# Tuning an antibody Fv against a DUF35 domain protein

The surface this antibody covered was a patchwork of short strands and loops, with small hydrophobic patches lying between charged side chains and exposed backbone. It belonged to a DUF35 domain-containing protein from Candidatus Thorarchaeota, and the sequence here may be just one domain of it. Every structure and binding change below came from computer prediction, with nothing measured at the bench.

Target: MPGQTITSSKCNRCKRVIVPPRETCPYCGKSAGLMETLELPPRGVIQSHTTLRMPPEGFKAPLSMALVELEQGALILCLGSEQSSLPINIGDTVDIELDSQERFCFRVVS

Starting Fv: VH: QVQLVESGGGLVKPGGSLRLSCAASGFPFDIFAMTWIRQAPGQGLEWVSYINLDGSAAYYADSVKGRFTISRDNAKNSLFLQMNSLRVEDTAVYYCARLGFFGDKAVWGQGTTVTVSS VL: DIQMTQSPSSLSASVGDRVTITCRASQSISDYLNWYQQKPGKAPKLLIYAASSLQSGVPSRFSGSGSGTDFTLTISSLQPEDFATYYCQQDLGRYLYTFGQGTRLEIK

Numbering runs sequentially along each chain. At the outset, the heavy chain stretched from the target's R16, across G73 and L75, to Q47 and I90, with its CDR-H3 loop over V45 and E71. The light chain covered target R43, T93 and V109. Each mutant was built from, and compared with, the best design so far, called the reference.

## 1. Heavy-chain L53I and F102A

The heavy-chain L53I and F102A mutant was predicted to be an improved binder, and it became the reference. In CDR-H2, isoleucine kept leucine's backbone hydrogen bond to target Q47 and its fit against Q47 and L75. In CDR-H3, F102 had leaned on target R43 and E71, whereas alanine only grazed R43.

Elsewhere, light-chain R94 gained a salt bridge to target D92 and a hydrogen bond to the P87 backbone. Removing a bulky ring may have let the Fv settle differently, though the two changes were not tested apart.

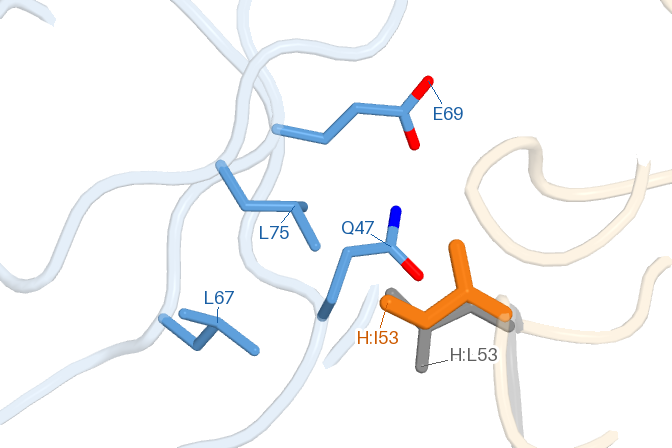
Heavy-chain L53I near target Q47, L67, E69 and L75, with the old side chain gray, the new one orange and target residues blue. Only one of the repeated predictions is pictured each time, with dashes for its possible hydrogen bonds; the description keeps to bonds found in a majority of the models.

## 2. Heavy-chain I31V and G100F, light-chain S53R

With heavy-chain I31V and G100F plus light-chain S53R, engagement with the target likely intensified, and all three entered the reference. Valine in CDR-H1 covered target G73 and L75 as isoleucine had. Glycine in CDR-H3 had made no lasting contact, but phenylalanine reached target V45 and L70. Covering those hydrophobic residues is a plausible, unproven source of the gain.

Light-chain position 53, in CDR-L2, stayed clear of the target before and after, while light-chain L92 picked up contact with target T93.

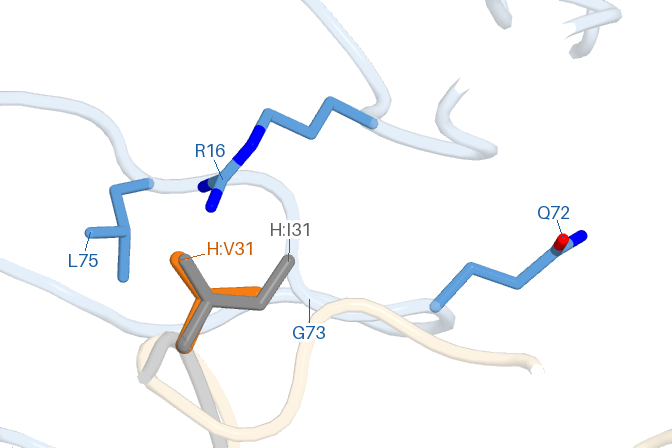
Heavy-chain I31V beside target R16, Q72, G73 and L75.

## 3. Heavy-chain K105T, light-chain D31W and A50Q

Heavy-chain K105T with light-chain D31W and A50Q sharply reduced predicted affinity. The complex could not be placed reliably, so only the old contacts offered clues. K105 in CDR-H3 had rested against target Q72. D31 in CDR-L1 had formed a salt bridge with target R43, which A50 in CDR-L2 brushed. Tryptophan cannot supply that negative charge, and two larger side chains may have crowded the arginine.

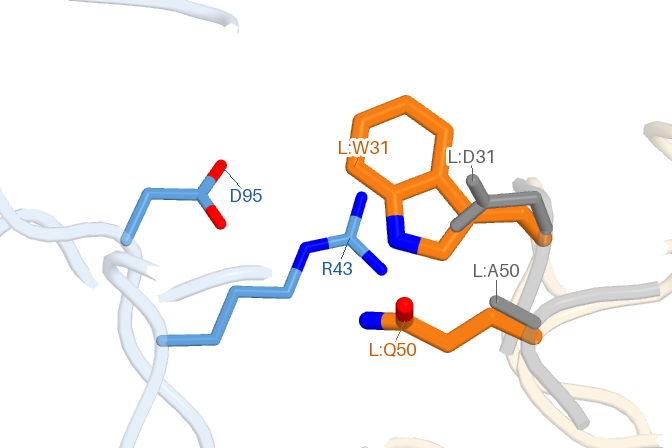
Light-chain D31W and A50Q, laid onto the reference pose, with target R43 and D95.

## 4. Heavy-chain F32L and K105Q

Heavy-chain F32L and K105Q gave an impaired binder in the prediction. The F32 ring in CDR-H1 had lain against target Q72 and G73, but leucine only skimmed those residues and E69. Glutamine at 105 still met target Q72, though without lysine's charge. A flat ring probably suits the exposed backbone around a glycine better than a branched side chain does.

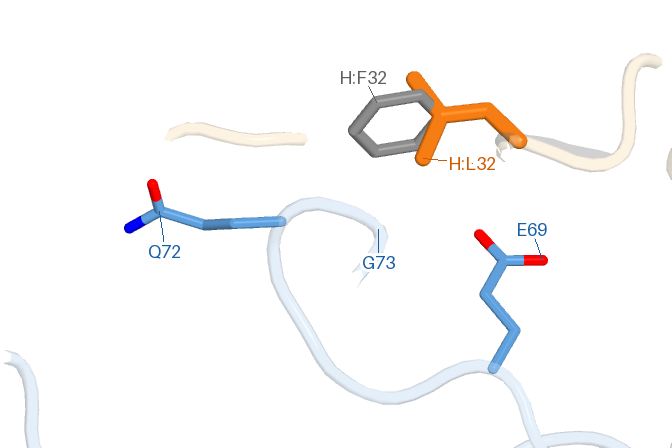
Heavy-chain F32L next to target E69, Q72 and G73.

## 5. Heavy-chain V31H, light-chain R94F

After heavy-chain V31H and light-chain R94F, modelled engagement faded severely, leaving no trustworthy arrangement of the complex. Histidine put a larger, polar ring where valine had fitted against target G73 and L75. In CDR-L3, phenylalanine could replace neither arginine's salt bridge to target D92 nor its hydrogen bond to the P87 backbone. Either mismatch could have been responsible.

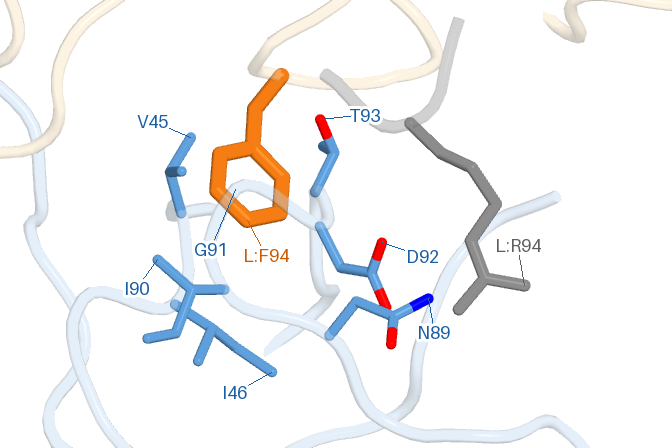
Light-chain R94F, laid onto the reference pose, near target V45, I46 and N89 through T93.

## 6. Heavy-chain N52G, light-chain D31E

The pairing of heavy-chain N52G and light-chain D31E was computed to be strongly affinity-reducing. N52 in CDR-H2 had hydrogen-bonded to the backbone of target Q47 and touched I90, while glycine kept only a faint contact with Q47. Glutamate preserved the charge at light-chain 31 yet lost the salt bridge to target R43, suggesting that reach mattered too. Light-chain L92 also slipped off target T93.

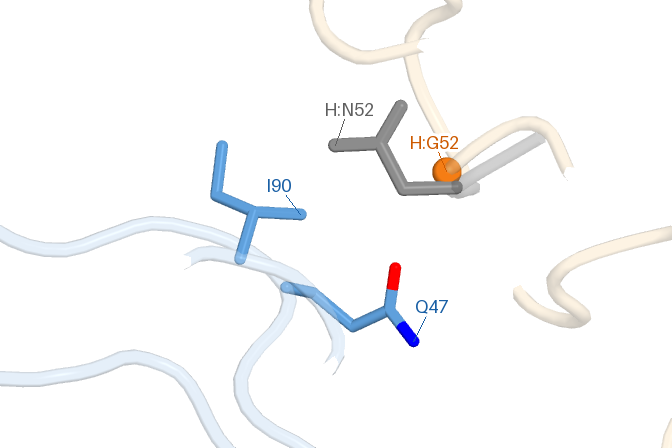
Heavy-chain N52G with target Q47 and I90.

## 7. Heavy-chain P28A and Y50N, light-chain Y97S

Heavy-chain P28A and Y50N with light-chain Y97S produced a badly impaired binder, by prediction. Proline in CDR-H1 had touched target K15 and R16, and alanine retained only R16. Y50 in CDR-H2 had lightly met target V45, Q47 and G91, contacts that asparagine lost. Neither residue at 97 in CDR-L3 held on to the target.

Light-chain R94 also traded its bonds to target P87 and D92 for simple contact with G91. The tyrosines may have been supporting neighboring loops, a role their own target contacts would not reveal.

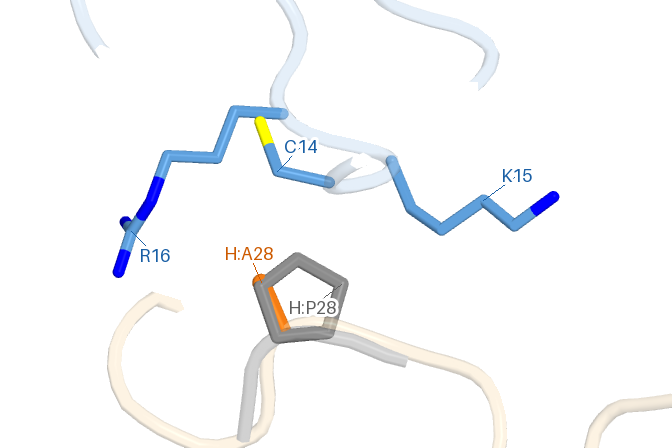
Heavy-chain P28A beside target C14, K15 and R16.

## 8. Heavy-chain F100Y, light-chain L92W

For heavy-chain F100Y with light-chain L92W, expected engagement dropped steeply, and no dependable binding geometry emerged. Tyrosine added a hydroxyl to the ring that had covered target V45 and L70, and burying such a group without a partner is costly. Tryptophan in CDR-L3 may also have been too large for leucine's place against target T93 and V109.

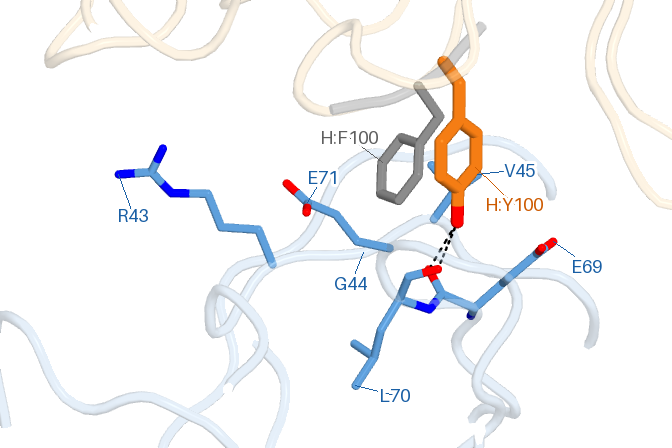
Heavy-chain F100Y among target R43, G44, V45, E69, L70 and E71.

## 9. Heavy-chain G26R and D30E

Heavy-chain G26R and D30E, both in CDR-H1, lowered predicted affinity. Position 26 only brushed target K15 either way, and glutamate kept aspartate's salt bridge to target R16, so the contacts did not explain the decline. Placing a positive charge beside that basic pair, or losing glycine's flexibility, might have contributed.

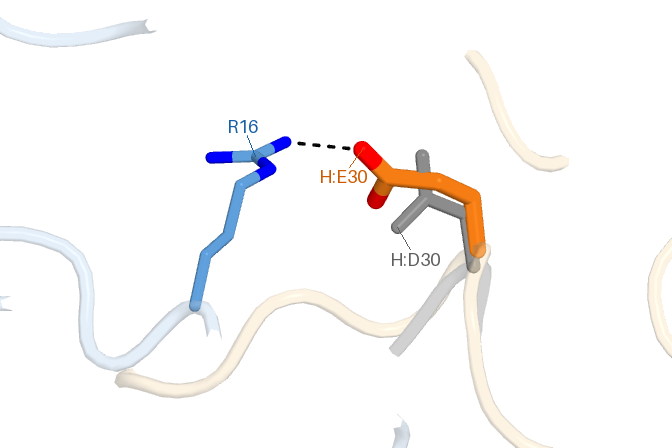
Heavy-chain D30E with target R16.

## 10. Heavy-chain F32Y and K105F

The heavy-chain F32Y and K105F mutant was modelled as a poorer binder. Tyrosine kept the ring against target Q72 and G73 and added a hydrogen bond to the Q72 backbone. Phenylalanine at 105 still touched Q72. The contacts gave no obvious reason for the loss, although lysine's charge may have suited a spot near target E71, its salt-bridge partner in the starting design.

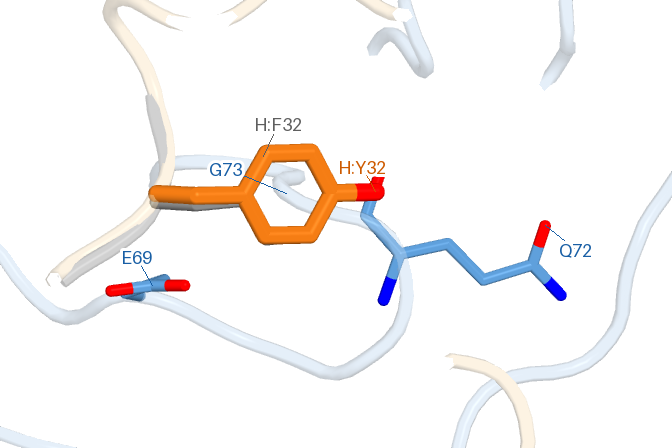
Heavy-chain F32Y near target E69, Q72 and G73.

## 11. Heavy-chain F32L and K105L

With heavy-chain F32L and K105L, predicted engagement weakened greatly. Leucine at 32 again only skimmed target E69, Q72 and G73, while leucine at 105 stayed against Q72.

The wider interface shifted. Heavy-chain R98 and D104 formed salt bridges with target E69 and K10 respectively, and heavy-chain F101 reached target E71. Meanwhile, heavy-chain Y59 lost its packing against target I90, and light-chain R94 its bond to target P87. Mutant 4 differed only at 105 and suffered less, suggesting that polar glutamine was better tolerated there than leucine.

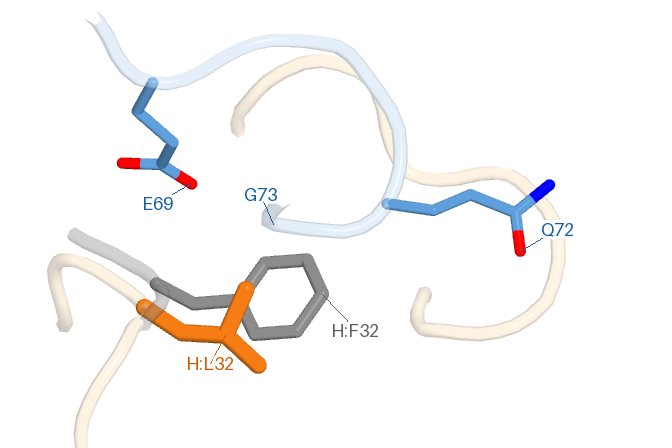
Heavy-chain F32L alongside target E69, Q72 and G73.

## 12. Heavy-chain P28A and F100W

Heavy-chain P28A and F100W came out as affinity-reducing in the prediction. Alanine again gave up target K15 while keeping R16. Tryptophan retained phenylalanine's contacts with target V45 and L70 and spread onto G44 and E71. The broader footprint brought no net benefit, perhaps because the ring fitted awkwardly or because losing proline loosened CDR-H1.

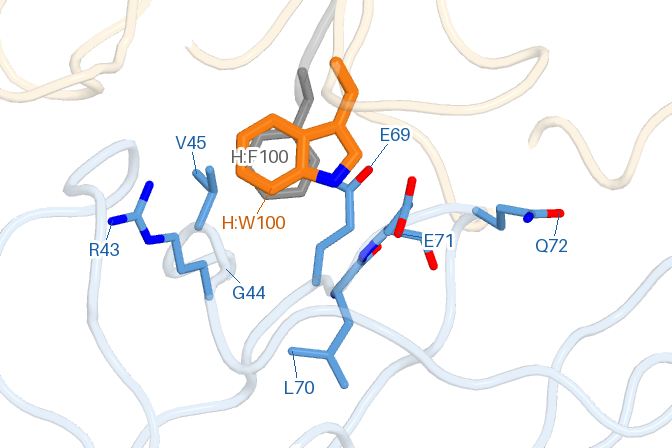
Heavy-chain F100W among target R43 through V45 and E69 through Q72.

## 13. Heavy-chain Y59S, light-chain L92I

Heavy-chain Y59S with light-chain L92I was predicted to be a much poorer binder. Y59 in CDR-H2 had both lain against target I90 and hydrogen-bonded to its backbone. Serine, presumably too short, did neither.

Isoleucine at light-chain 92 kept target V109 but swapped packing against T93 for a backbone hydrogen bond. Light-chain G93 lost its own bond to target T93, and light-chain R94 its bond to target P87. New contacts from light-chain Y95 to target I90 and G91 apparently did not compensate.

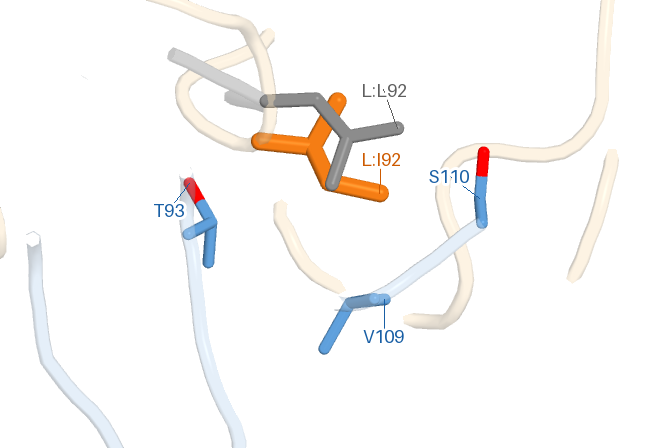
Light-chain L92I beside target T93, V109 and S110.

## 14. Heavy-chain F100W, light-chain G93D

Under heavy-chain F100W and light-chain G93D, computed engagement fell drastically, and the Fv's placement became uncertain. Tryptophan again replaced the ring over target V45 and L70, while G93 in CDR-L3 had made a backbone hydrogen bond to target T93. Because F100W had allowed a defined complex in mutant 12, suspicion fell on the aspartate, which could have strained the loop or repelled nearby target D92.

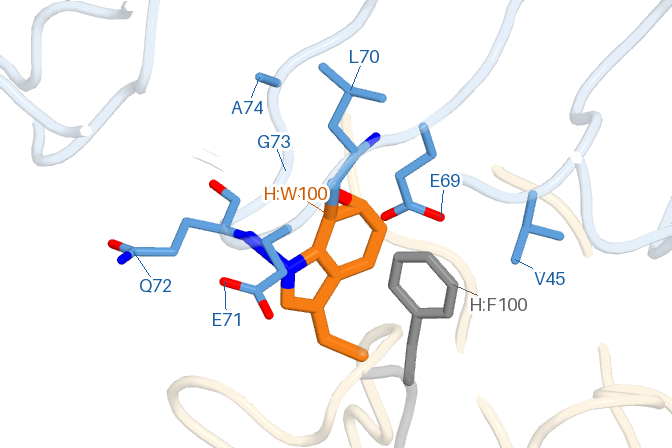
Heavy-chain F100W near target V45 and E69 through A74.

## 15. Heavy-chain V31L and F100Q

Heavy-chain V31L and F100Q cut predicted affinity substantially. Leucine left valine's place on target G73 and L75 and touched R16 instead. Glutamine hydrogen-bonded to target E69 but gave up V45 and L70. Both hydrophobic patches thus lost a partner, which the new polar bond seemingly could not offset.

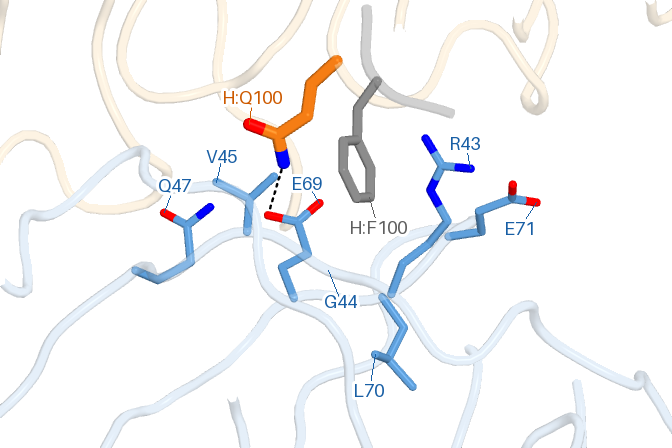
Heavy-chain F100Q among target R43, G44, V45, Q47, E69, L70 and E71.

## 16. Heavy-chain A33S, light-chain L92F and R94K

Heavy-chain A33S with light-chain L92F and R94K yielded a roughly equivalent binder in the prediction, so the reference stood. Serine in CDR-H1 kept alanine's backbone bond to target E69 and added side-chain hydrogen bonds to Q47 and E69.

Phenylalanine at light-chain 92 touched target V109 and S110 and exchanged packing against T93 for a backbone bond. Lysine preserved the salt bridge to target D92 but lost arginine's bond to P87. Gains and losses may have cancelled.

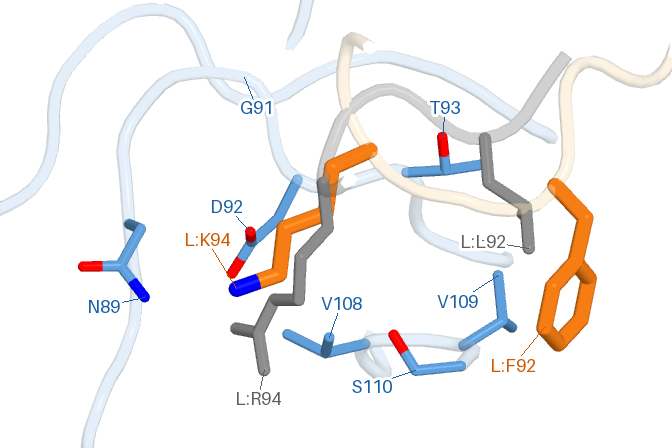
Light-chain R94K and L92F near target N89, G91 through T93 and V108 through S110.

## 17. Heavy-chain A33S and L99S

With heavy-chain A33S and L99S, engagement likely strengthened, and both changes joined the reference. Serine at 33 again supplemented the backbone bond to target E69 with one from its side chain. L99 in CDR-H3 had found no stable partner on the target, but serine there also hydrogen-bonded to E69. Small hydroxyl groups suit a carboxylate at an interface because they can stand in for displaced water, although neither serine was tested alone.

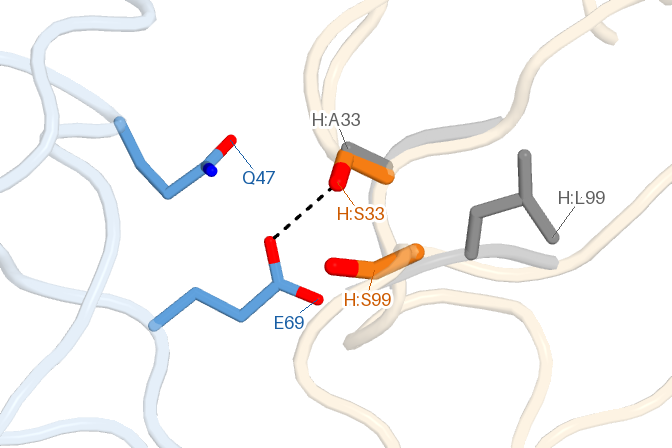
Heavy-chain A33S and L99S with target Q47 and E69.

## The resulting design

Mutant 17 was the best design, with a confidently modelled interface and far better predicted binding than the start. It carried heavy-chain I31V, A33S, L53I, L99S, G100F and F102A, plus light-chain S53R.

Final Fv: VH: QVQLVESGGGLVKPGGSLRLSCAASGFPFDVFSMTWIRQAPGQGLEWVSYINIDGSAAYYADSVKGRFTISRDNAKNSLFLQMNSLRVEDTAVYYCARSFFAGDKAVWGQGTTVTVSS VL: DIQMTQSPSSLSASVGDRVTITCRASQSISDYLNWYQQKPGKAPKLLIYAASRLQSGVPSRFSGSGSGTDFTLTISSLQPEDFATYYCQQDLGRYLYTFGQGTRLEIK

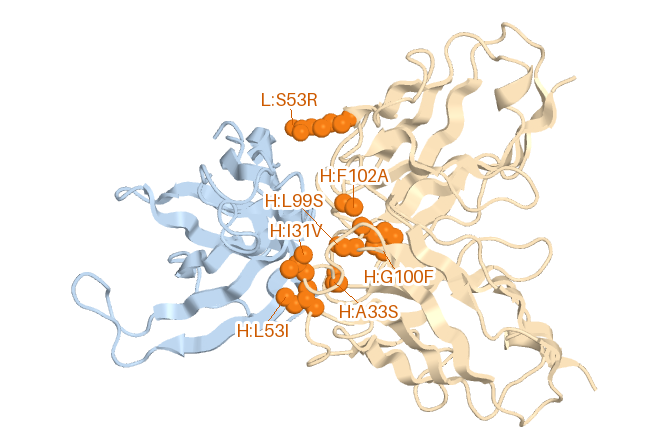
The whole final complex, with the target pale blue, the binder pale orange and side chains that differ from the start as orange spheres.

## What this target wants

The predictions favored well-placed complementary charges: aspartates at heavy-chain 30 and light-chain 31 for target R16 and R43, and a positive side chain at light-chain 94 for target D92. They also favored polar partners in the center, with heavy-chain S33 and S99 meeting target E69, and heavy-chain Y50, N52 and the I53 backbone bonding to target Q47.

Hydrophobic contacts needed the right shape. On the heavy chain, that meant P28 beside target K15 and R16, compact V31 on G73 and L75, a flat F32 ring on Q72 and G73, Y59 on I90, and F101 on V45 and T93. Light-chain Y32 and L92 covered target T93 and V109. Phenylalanine was also preferred at heavy-chain 100, although its contacts with target V45 and L70 were not evident in the final model.

Since changes always came in groups, the warnings are inferences. The predictions discouraged shrinking heavy-chain Y50, N52 or Y59, removing the charge at heavy-chain 105 or light-chain 94, and replacing light-chain D31 or G93. Larger side chains and extra hydrogen bonds were no guarantee of better predicted binding, and the favored designs kept the existing anchors while fitting new contacts around them.